Biochemist: The target is a bacterial DUF3368 domain-containing protein, possibly just one domain of it, and the binder is a nanobody of 124 residues.

Target sequence: MIVVADTSPINYLVLIGHIEILPYFYGRVLIPPTVWEELQDANTPEQVRFWIARAPDWLETRVLLQAPDASLDFLDRGEREAIALAEQLGADRMIVDETLARGEAQRRKLSVIGTLGVLRNAARAGLLNLPEALSELQKTSFYVAPELIRSLLEEDTSRLKKA

Starting nanobody: QVKLEESGGGLVQAGGSLRLSCAASERSLRILSMAWFRQAPGAEREFVAVIFWKSGTTYYADSVKGRFTISRDNAKVTVYLQMNNLKREDTAVYFCAVAQLLGNYYNPNSYDYWGQGTQVTVSS

Computed backbone of the complex, before any changes:
């Protein structure tokens, strides 16, 4: 399985203590050099910078063979490079949060998942308590529409009652 | 019922080495991570090291980094702690723990099962 990630999912999964979801489901996760740089940026939370300074072997950087095409110029550099890398590698999954980037990846026939989708799947696999994980996520700068949080929690409650 | 059994503790001179083991009784136990914690007399239980079971990823407390190595044997459902260059400040009861759920790995409350502990005593 070839999986490419953007900065946001890695940043927030580290902040809430759930980054180990990624190797659990995907084994290796690939990032372009710009995403590596963004995780080390001075404005990136100290917890994330500390984690990336000791990056685990399952997180691998891959170079682009060609610059992202100009049709991606409306996206941030990390997002442009992540989409280009996913196409270069024939990725099975792209992990990305930003709405425009997700839409563009989908138009390019890339399979996408965001931070919330990763957490939902981890809860369904019994790896975490979803209410607790979402509570921790809400303490960060990660924005989620309140109705989406409610929907995820209702789904989770319903699943556990049937179990 | 899950039981964790630590072994390998004992008395050792400063600068010496010990290897701790912890075996889980349940073969089918779902393990996200296994960790070592320690508790000195009158102190709170503190994080030492963790290994994530599937990925093999490890993390260490700063006080033990470079001296201690955590490892696992998946087939035996066993975690090990190789402790080198032991110091008097390493004297404590060492506990192994299993987490089945994600959480902050340095927090004892993230762990679902605990061993009874094994004493490590470092003399001068």
């Amino acid at each position: 399985m070839i999986v490419v990630a953007d900065t946001s999912p890695i940043n927030y999964l580290v902040l809430i203590g759930h980054i180990e979801i990624l190797p659990y489901f995907y084994g290796r996760v690939l990032i372009p050099p710009t995403v590596w740089e963004e995780l080390q940026d001075a404005n990136t939370p100290e917890q994330v910078r500390f984690w990336i300074a000791r990056a685990p072997d399952w997180l691998e950087t891959r170079v682009l063979l060609q610059a992202p095409d100009a049709s991606l110029d409306f996206l941030d550099r990390g997002e442009r490079e992540a989409i280009a890398l996913a196409e270069q590698l024939g990725a099975d999954r792209m992990i990305v949060d930003e709405t425009l980037a997700r839409g563009e990846a989908q138009r390019r026939k890339l399979s996408v998942i965001g931070t919330l989708g990763v957490l939902r799947n981890a809860a369904r696999a019994g790896l975490l308590n979803l209410p607790e994980a979402l509570s921790e996520l809400q303490k960060t700068s990660f924005y989620v529409a309140p109705e989406l949080i409610r929907s995820l929690l209702e789904e989770d409650t319903s699943r556990l009652k049937k179990a | 019922q899950v039981k964790l059994e630590e072994s390998g503790g004992g008395l050792v001179q400063a600068g010496g080495s010990l290897r701790l083991s912890c075996a889980a009784s349940e073969r089918s136990l779902r393990i996200l991570s296994m960790a070592w914690f320690r508790q000195a007399p009158g102190a709170e239980r503190e994080f030492v090291a963790v290994i994530f079971w599937k990925s093999g990823t490890t993390y260490y407390a700063d006080s033990v980094k470079g001296r201690f190595t955590i490892s696992r044997d998946n087939a035996k459902v066993t975690v090990y702690l190789q402790m080198n260059n032991l110091k008097r400040e390493d004297t404590a009861v060492y506990f192994c723990a299993v987490a089945q759920l994600l959480g902050n790995y340095y927090n004892p409350n993230s762990y679902d099962y605990w061993g009874q502990g094994t004493q490590v005593t470092v003399s001068s």

Which part of the target are we discussing?

Structural biologist: A mostly helical surface. It takes in much of the stretch from Leu15 to Tyr24, along with Gln47, Trp51, Arg54, Pro56 and Trp58, and later in the chain Ala125 to Leu128, Glu132 and Glu136. All structures and changes in binding here come from computation, and none from measurement. Numbering runs sequentially along each chain and follows no antibody scheme.

Biochemist: Each variant is compared with the best design so far, the incumbent. How does the starting nanobody fare with L101F, in CDR3?

Structural biologist: It becomes a poorer predicted binder. The mutation trades an aliphatic side chain for a larger aromatic one, but neither nanobody can be placed reliably on the target, so no contacts explain the difference.

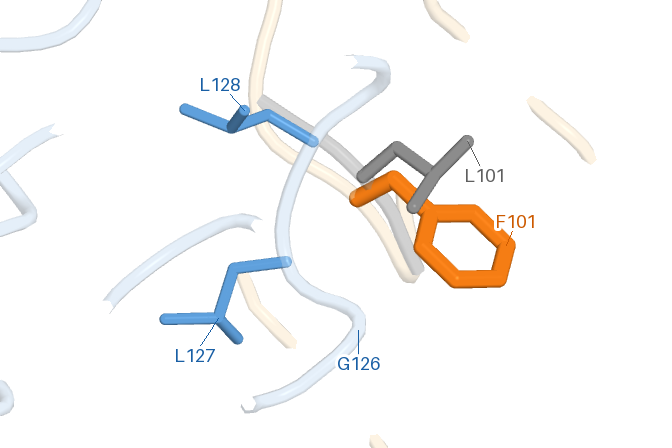
L101F near the target's Gly126, Leu127 and Leu128, with the old side chain in gray, the new one in orange and target residues in blue. Throughout, dashed lines are the polar contacts of just the one model drawn; the description keeps to bonds found in a majority of the models.

Biochemist: What about F52L, in CDR2?

Structural biologist: That is computed to be unfavorable. Leucine keeps the position hydrophobic while giving up the ring, and where the nanobody sits remains uncertain.

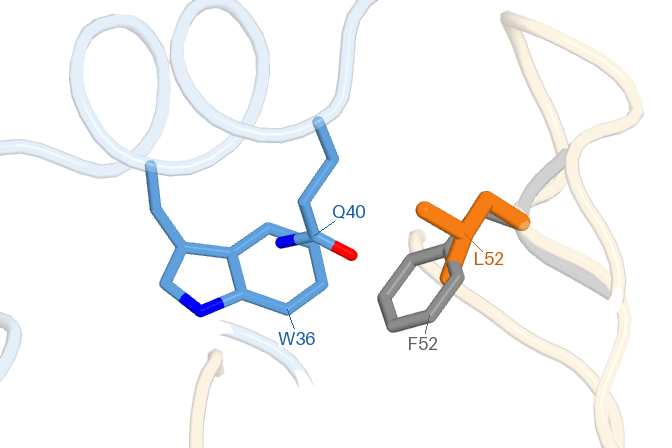
F52L with the target's Trp36 and Gln40, the old binder overlaid on the new pose.

Biochemist: And a larger ring there, F52W?

Structural biologist: Also a poorer predicted binder. Neither shrinking nor enlarging Phe52 yields a dependable binding mode.

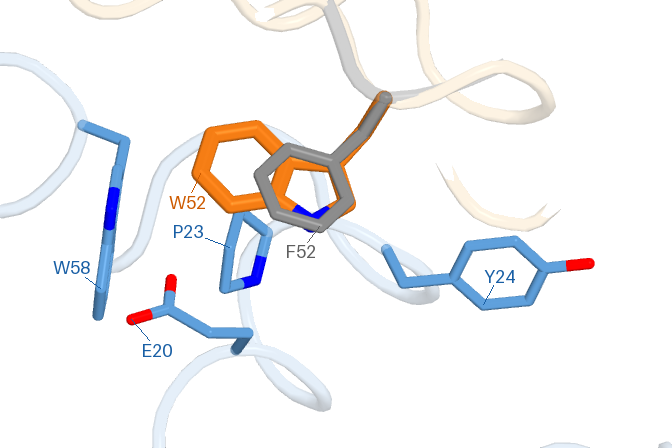
F52W with the target's Glu20, Pro23, Tyr24 and Trp58, the old binder overlaid on the new pose.

Biochemist: What does F52K/L101S do?

Structural biologist: The pair is computed to be unfavorable. Two hydrophobic side chains give way to a charged one and a small polar one. The placement is still unresolved, and their effects cannot be separated.

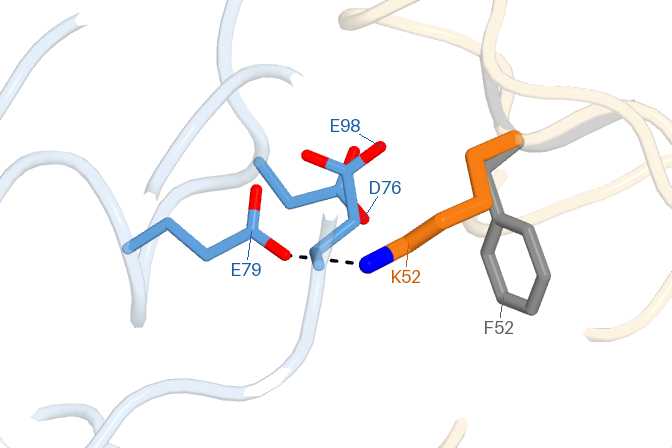
F52K with the target's Asp76, Glu79 and Glu98, the old binder overlaid on the new pose.

Biochemist: How about K54N/L101N?

Structural biologist: This variant is a poorer predicted binder too. Neutral amides replace a positive charge in CDR2 and a hydrophobic group in CDR3, with no trustworthy interface to interpret.

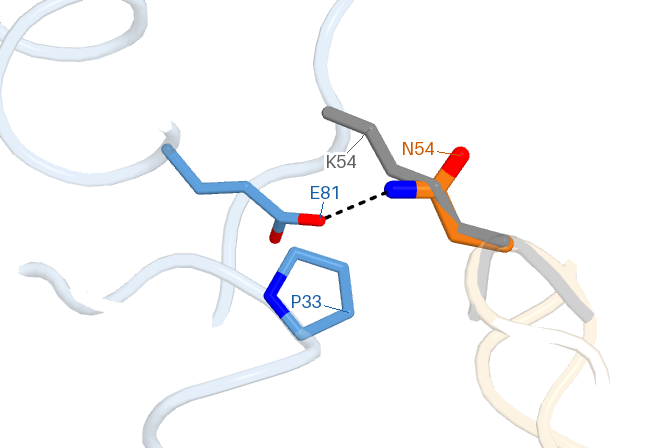
K54N with the target's Pro33 and Glu81, the old binder overlaid on the new pose.

Biochemist: And T57V, in CDR2?

Structural biologist: Unfavorable, by the computation. Valine has roughly threonine's shape without its hydroxyl, but the docking is too uncertain to say whether a hydrogen bond is involved. The starting nanobody remains the incumbent.

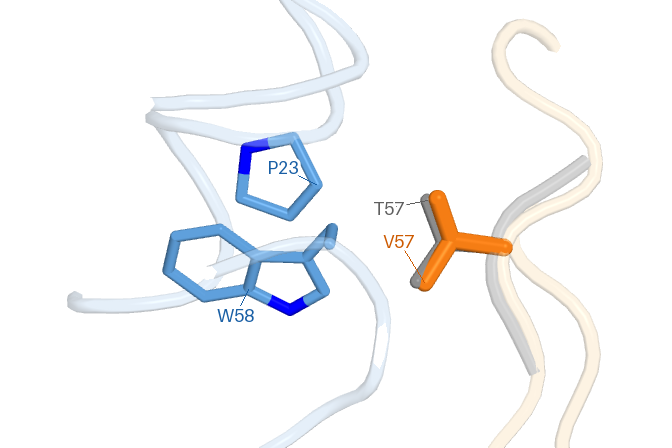
T57V with the target's Pro23 and Trp58, the old binder overlaid on the new pose.

Biochemist: What happens with N104F/S110K, both in CDR3?

Structural biologist: That gives a far better predicted binder, and it becomes the incumbent. The nanobody now settles into a defined position. Its Phe104 lies against the target's Leu15, Ile16 and Gly17, while its Lys110 just reaches the target's Glu132. A flat, nonpolar ring plausibly suits two aliphatic residues beside a glycine, which leaves room for a close approach, and lysine complements glutamate's charge. Since the mutations arrive together, this comparison credits neither alone.

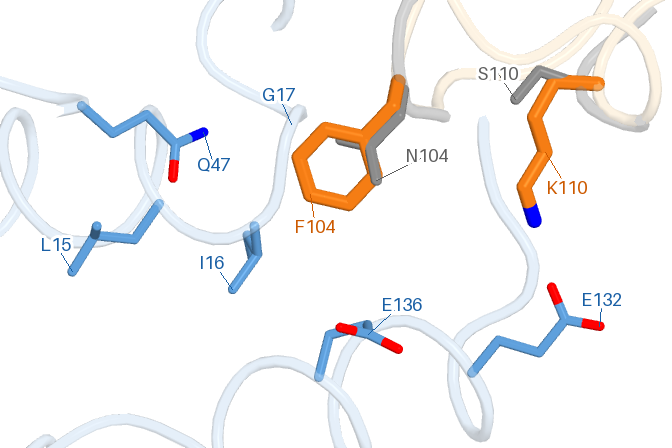
N104F/S110K with the target's Leu15, Ile16, Gly17, Gln47, Glu132 and Glu136.

Biochemist: On that background, what about L102F, also in CDR3?

Structural biologist: It is computed to be strongly favorable and is carried forward. Leu102 already contacts the target's His18, Glu20, Ile21, Leu127 and Leu128, and its backbone hydrogen-bonds to the backbone of Leu127. Phe102 keeps all of that except the Leu128 contact, and it reaches the target's Tyr24.

Other nanobody residues engage as well: Leu32 meets Tyr24, Tyr59 meets Glu20, and Leu101 takes up Leu128. I infer that the larger ring fills the space between these two segments of the target better and helps the neighboring loops seat.

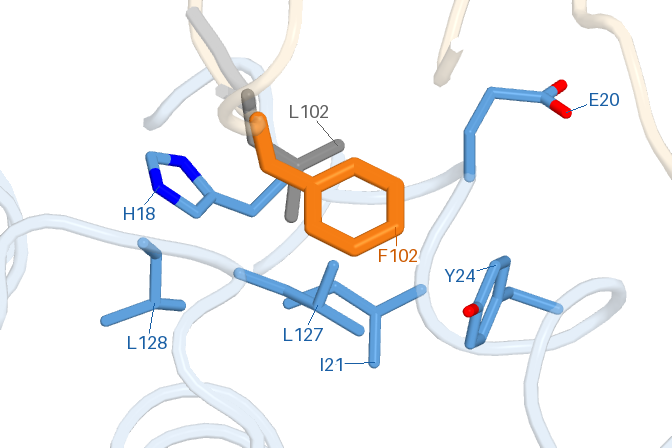
L102F with the target's His18, Glu20, Ile21, Tyr24, Leu127 and Leu128.

Biochemist: How does F104V compare?

Structural biologist: The variant is a poorer predicted binder. Where the ring covers the target's Leu15, Ile16 and Gly17, valine only grazes Ile16 and His18. The nanobody's Thr57 gains a hydrogen bond to Glu20, but its Tyr59 loses contact with Glu20, its Leu101 with Leu128, and its framework Lys65 with Arg54. Being hydrophobic seems insufficient at 104, and valine is probably too short.

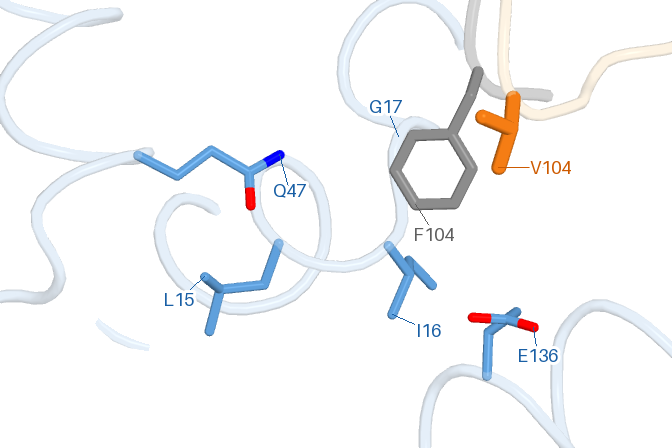
F104V with the target's Leu15, Ile16, Gly17, Gln47 and Glu136.

Biochemist: What does F52L do in the present incumbent?

Structural biologist: Here it is computed to be strongly unfavorable. Leucine still touches the target's Glu20, as phenylalanine does, but the rest of CDR2 suffers. The nanobody's Ser55 loses its hydrogen bond to Glu20 and its contact with Pro23, and its Thr57 no longer rests against Glu20. That suggests Phe52 helps hold the loop in place, so a mutation can preserve its own contact while costing its neighbors theirs.

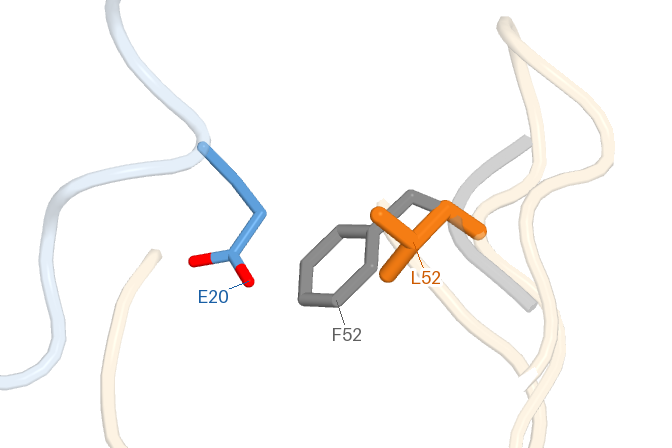
F52L with the target's Glu20.

Biochemist: And K54L/F104Y?

Structural biologist: A much poorer predicted binder. The nanobody's Lys54 lies along the target's Tyr24 and hydrogen-bonds to its backbone; leucine retains the contact but has no side-chain donor for the bond. Tyr104 stays against the target's Ile16 and Gly17, and exchanges the nonpolar contact with Leu15 for a hydrogen bond to that residue's backbone. Either mutation or both could be responsible, and the new bond does not rescue the pair.

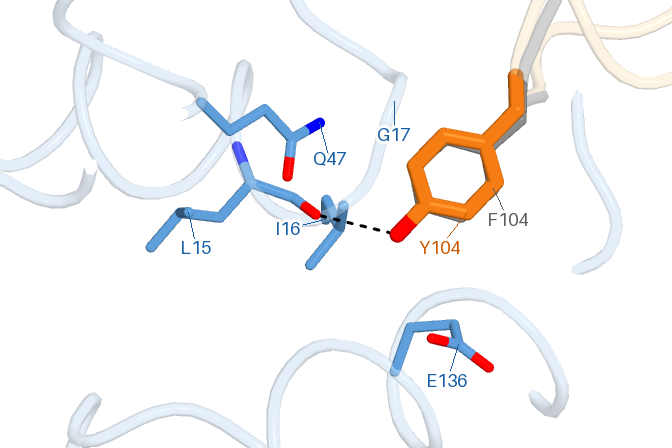
F104Y with the target's Leu15, Ile16, Gly17, Gln47 and Glu136.

Biochemist: What about F104N, restoring the original residue?

Structural biologist: The reversion is computed to be unfavorable. Asparagine makes only glancing contact with the target's Ile16 and Gly17. Elsewhere, the nanobody's Phe102 loses His18, its Leu101 loses Leu128, and its Lys65 loses Arg54. Because Lys110 stays, this variant shows that Phe104 contributes in its own right. Taken with valine, it suggests that this patch needs a broad nonpolar surface.

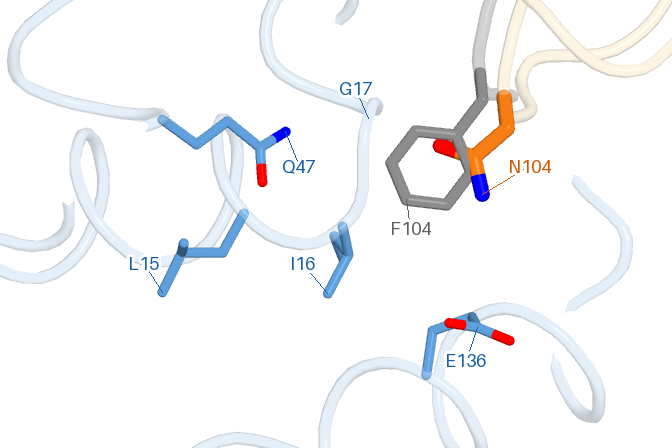
F104N with the target's Leu15, Ile16, Gly17, Gln47 and Glu136.

Biochemist: How does F52R/F102S fare?

Structural biologist: It is a far poorer predicted binder, and the nanobody no longer has a dependable position. The pair removes the ring beside the target's Glu20 and the ring spanning His18, Glu20, Ile21, Tyr24 and Leu127. Arginine might look like a partner for Glu20, but no such pairing is established, and serine is probably too small and polar to replace Phe102. The blame cannot be divided between them.

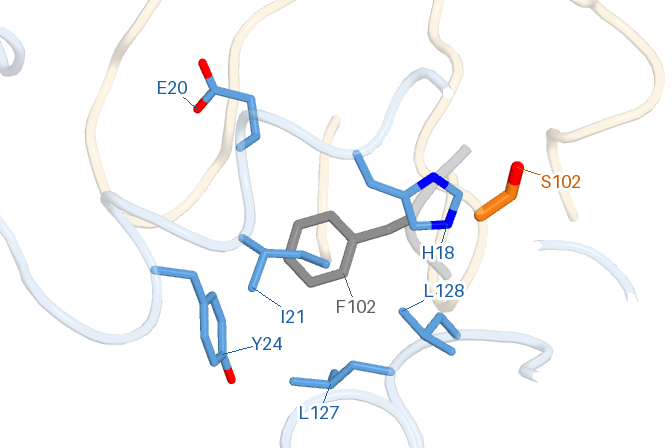
F102S with the target's His18, Glu20, Ile21, Tyr24, Leu127 and Leu128, the variant overlaid on the earlier design's pose.

Biochemist: And F102N/G103E?

Structural biologist: The computation finds it strongly unfavorable, and again the placement becomes uncertain. In the incumbent, Phe102 sits among largely nonpolar neighbors and Gly103 lightly brushes the target's Gly17 and His18. An amide and a carboxylate would be costly to bury there, although this variant cannot tell us which matters more.

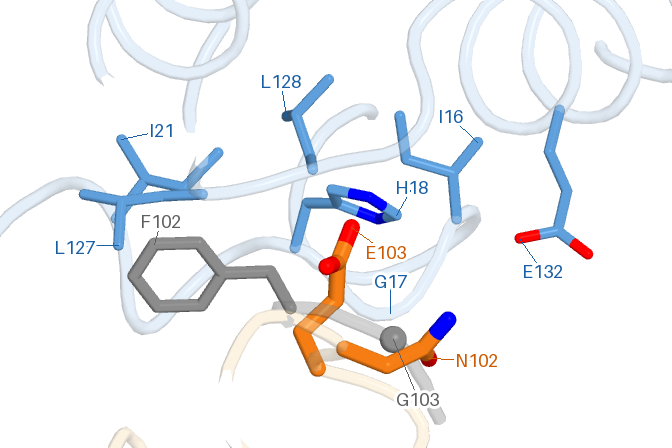
F102N/G103E with the target's Ile16, Gly17, His18, Ile21, Leu127, Leu128 and Glu132, the variant overlaid on the earlier design's pose.

Biochemist: What does R30I do, in CDR1?

Structural biologist: It makes a poorer predicted binder. The nanobody's Arg30 hydrogen-bonds to the backbone of the target's Gly126, in a loop. Isoleucine loses that bond and only skims Leu127. A long side chain ending in hydrogen-bond donors appears to suit this spot better than a short hydrophobic one.

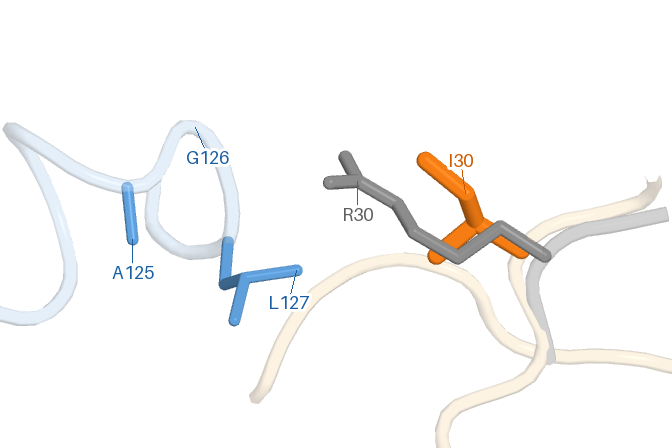
R30I with the target's Ala125, Gly126 and Leu127.

Biochemist: And W53L, in CDR2?

Structural biologist: That mutation is computed to be favorable, and the variant becomes the incumbent. Neither tryptophan nor leucine makes a persistent contact with the target, though the nanobody's Thr57 gains a hydrogen bond to Glu20. The smaller side chain may let CDR2 settle differently. The same bond appears with F104V, however, so the contacts do not fully explain the gain.

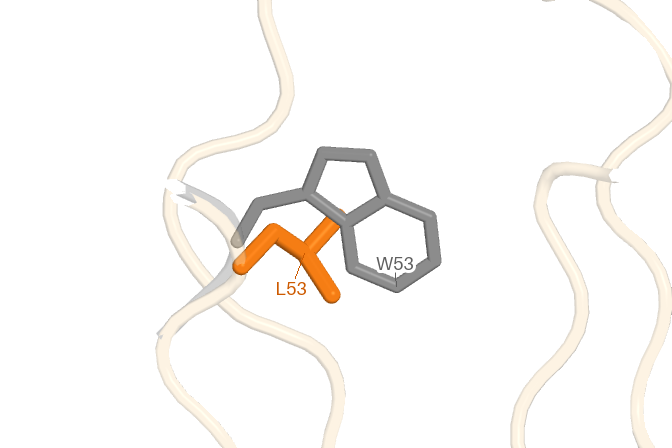
W53L, with no target residue close enough to be drawn.

Biochemist: What about G103E by itself?

Structural biologist: The result is a much poorer predicted binder. Glycine only brushes the target's Gly17 and His18, whereas glutamate brings a negative charge close to the target's Glu132. The nanobody's Phe102 gains a backbone hydrogen bond to His18, which does not compensate. Charge repulsion is a likely cause, and losing glycine's small size and backbone freedom may add to it.

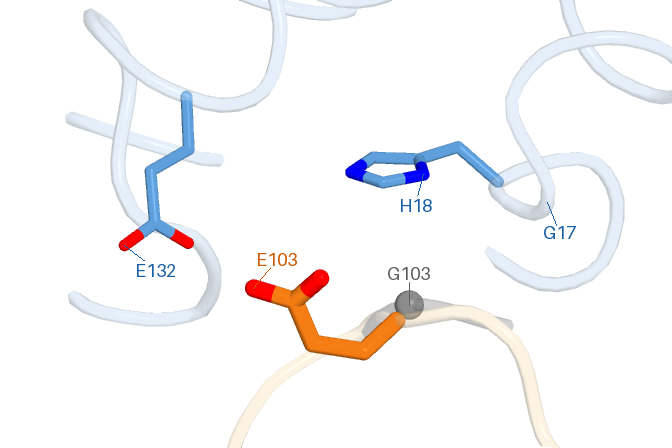
G103E with the target's Gly17, His18 and Glu132.

Biochemist: Which design comes out best overall?

Structural biologist: The one carrying W53L/L102F/N104F/S110K. It is a far better predicted binder than the starting nanobody, and its interface is modelled with confidence.

Final nanobody: QVKLEESGGGLVQAGGSLRLSCAASERSLRILSMAWFRQAPGAEREFVAVIFLKSGTTYYADSVKGRFTISRDNAKVTVYLQMNNLKREDTAVYFCAVAQLFGFYYNPNKYDYWGQGTQVTVSS

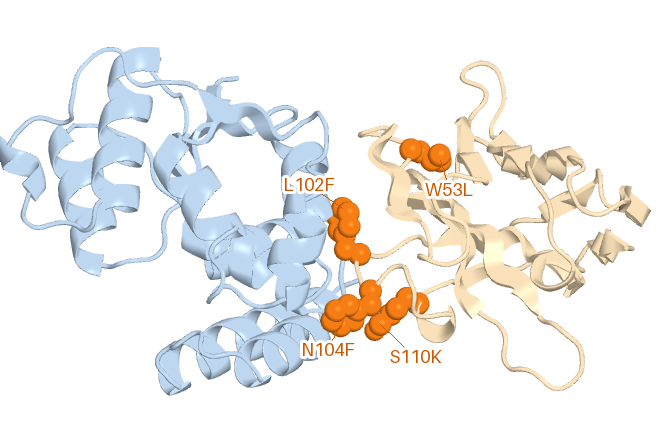
The whole final complex, with the target in pale blue, the binder in pale orange and the side chains that differ from the start as orange spheres.

Biochemist: So what does this target want from a binder?

Structural biologist: The predictions favor two phenylalanines in CDR3. Phe102 bridges the target's His18, Glu20, Ile21, Tyr24 and Leu127, with a backbone hydrogen bond to Leu127. Phe104 covers Leu15, Ile16 and Gly17 and reaches Glu136. Around them, the nanobody's Leu101 contacts Leu127 and Leu128, and its Leu32 contacts Tyr24 and Leu127.

In CDR2, they favor phenylalanine at 52 and leucine over tryptophan at 53. The nanobody's Ser55, Thr57 and Tyr59 all hydrogen-bond to the target's Glu20, with Thr57 also bonding to Trp58 and Tyr59 to Trp51, so hydroxyl groups look well suited there. Long basic side chains serve the edges: the nanobody's Arg30 and Lys54 bond to the backbones of Gly126 and Tyr24, and its Lys110 forms a salt bridge with Glu132, although the separate contributions of these lysines are untested.

The predictions argue against smaller or polar replacements for the phenylalanines at 52, 102 and 104, against trading Arg30 for a short hydrophobic residue, and against an acidic side chain at 103, where glycine avoids a conflict with the target's Glu132.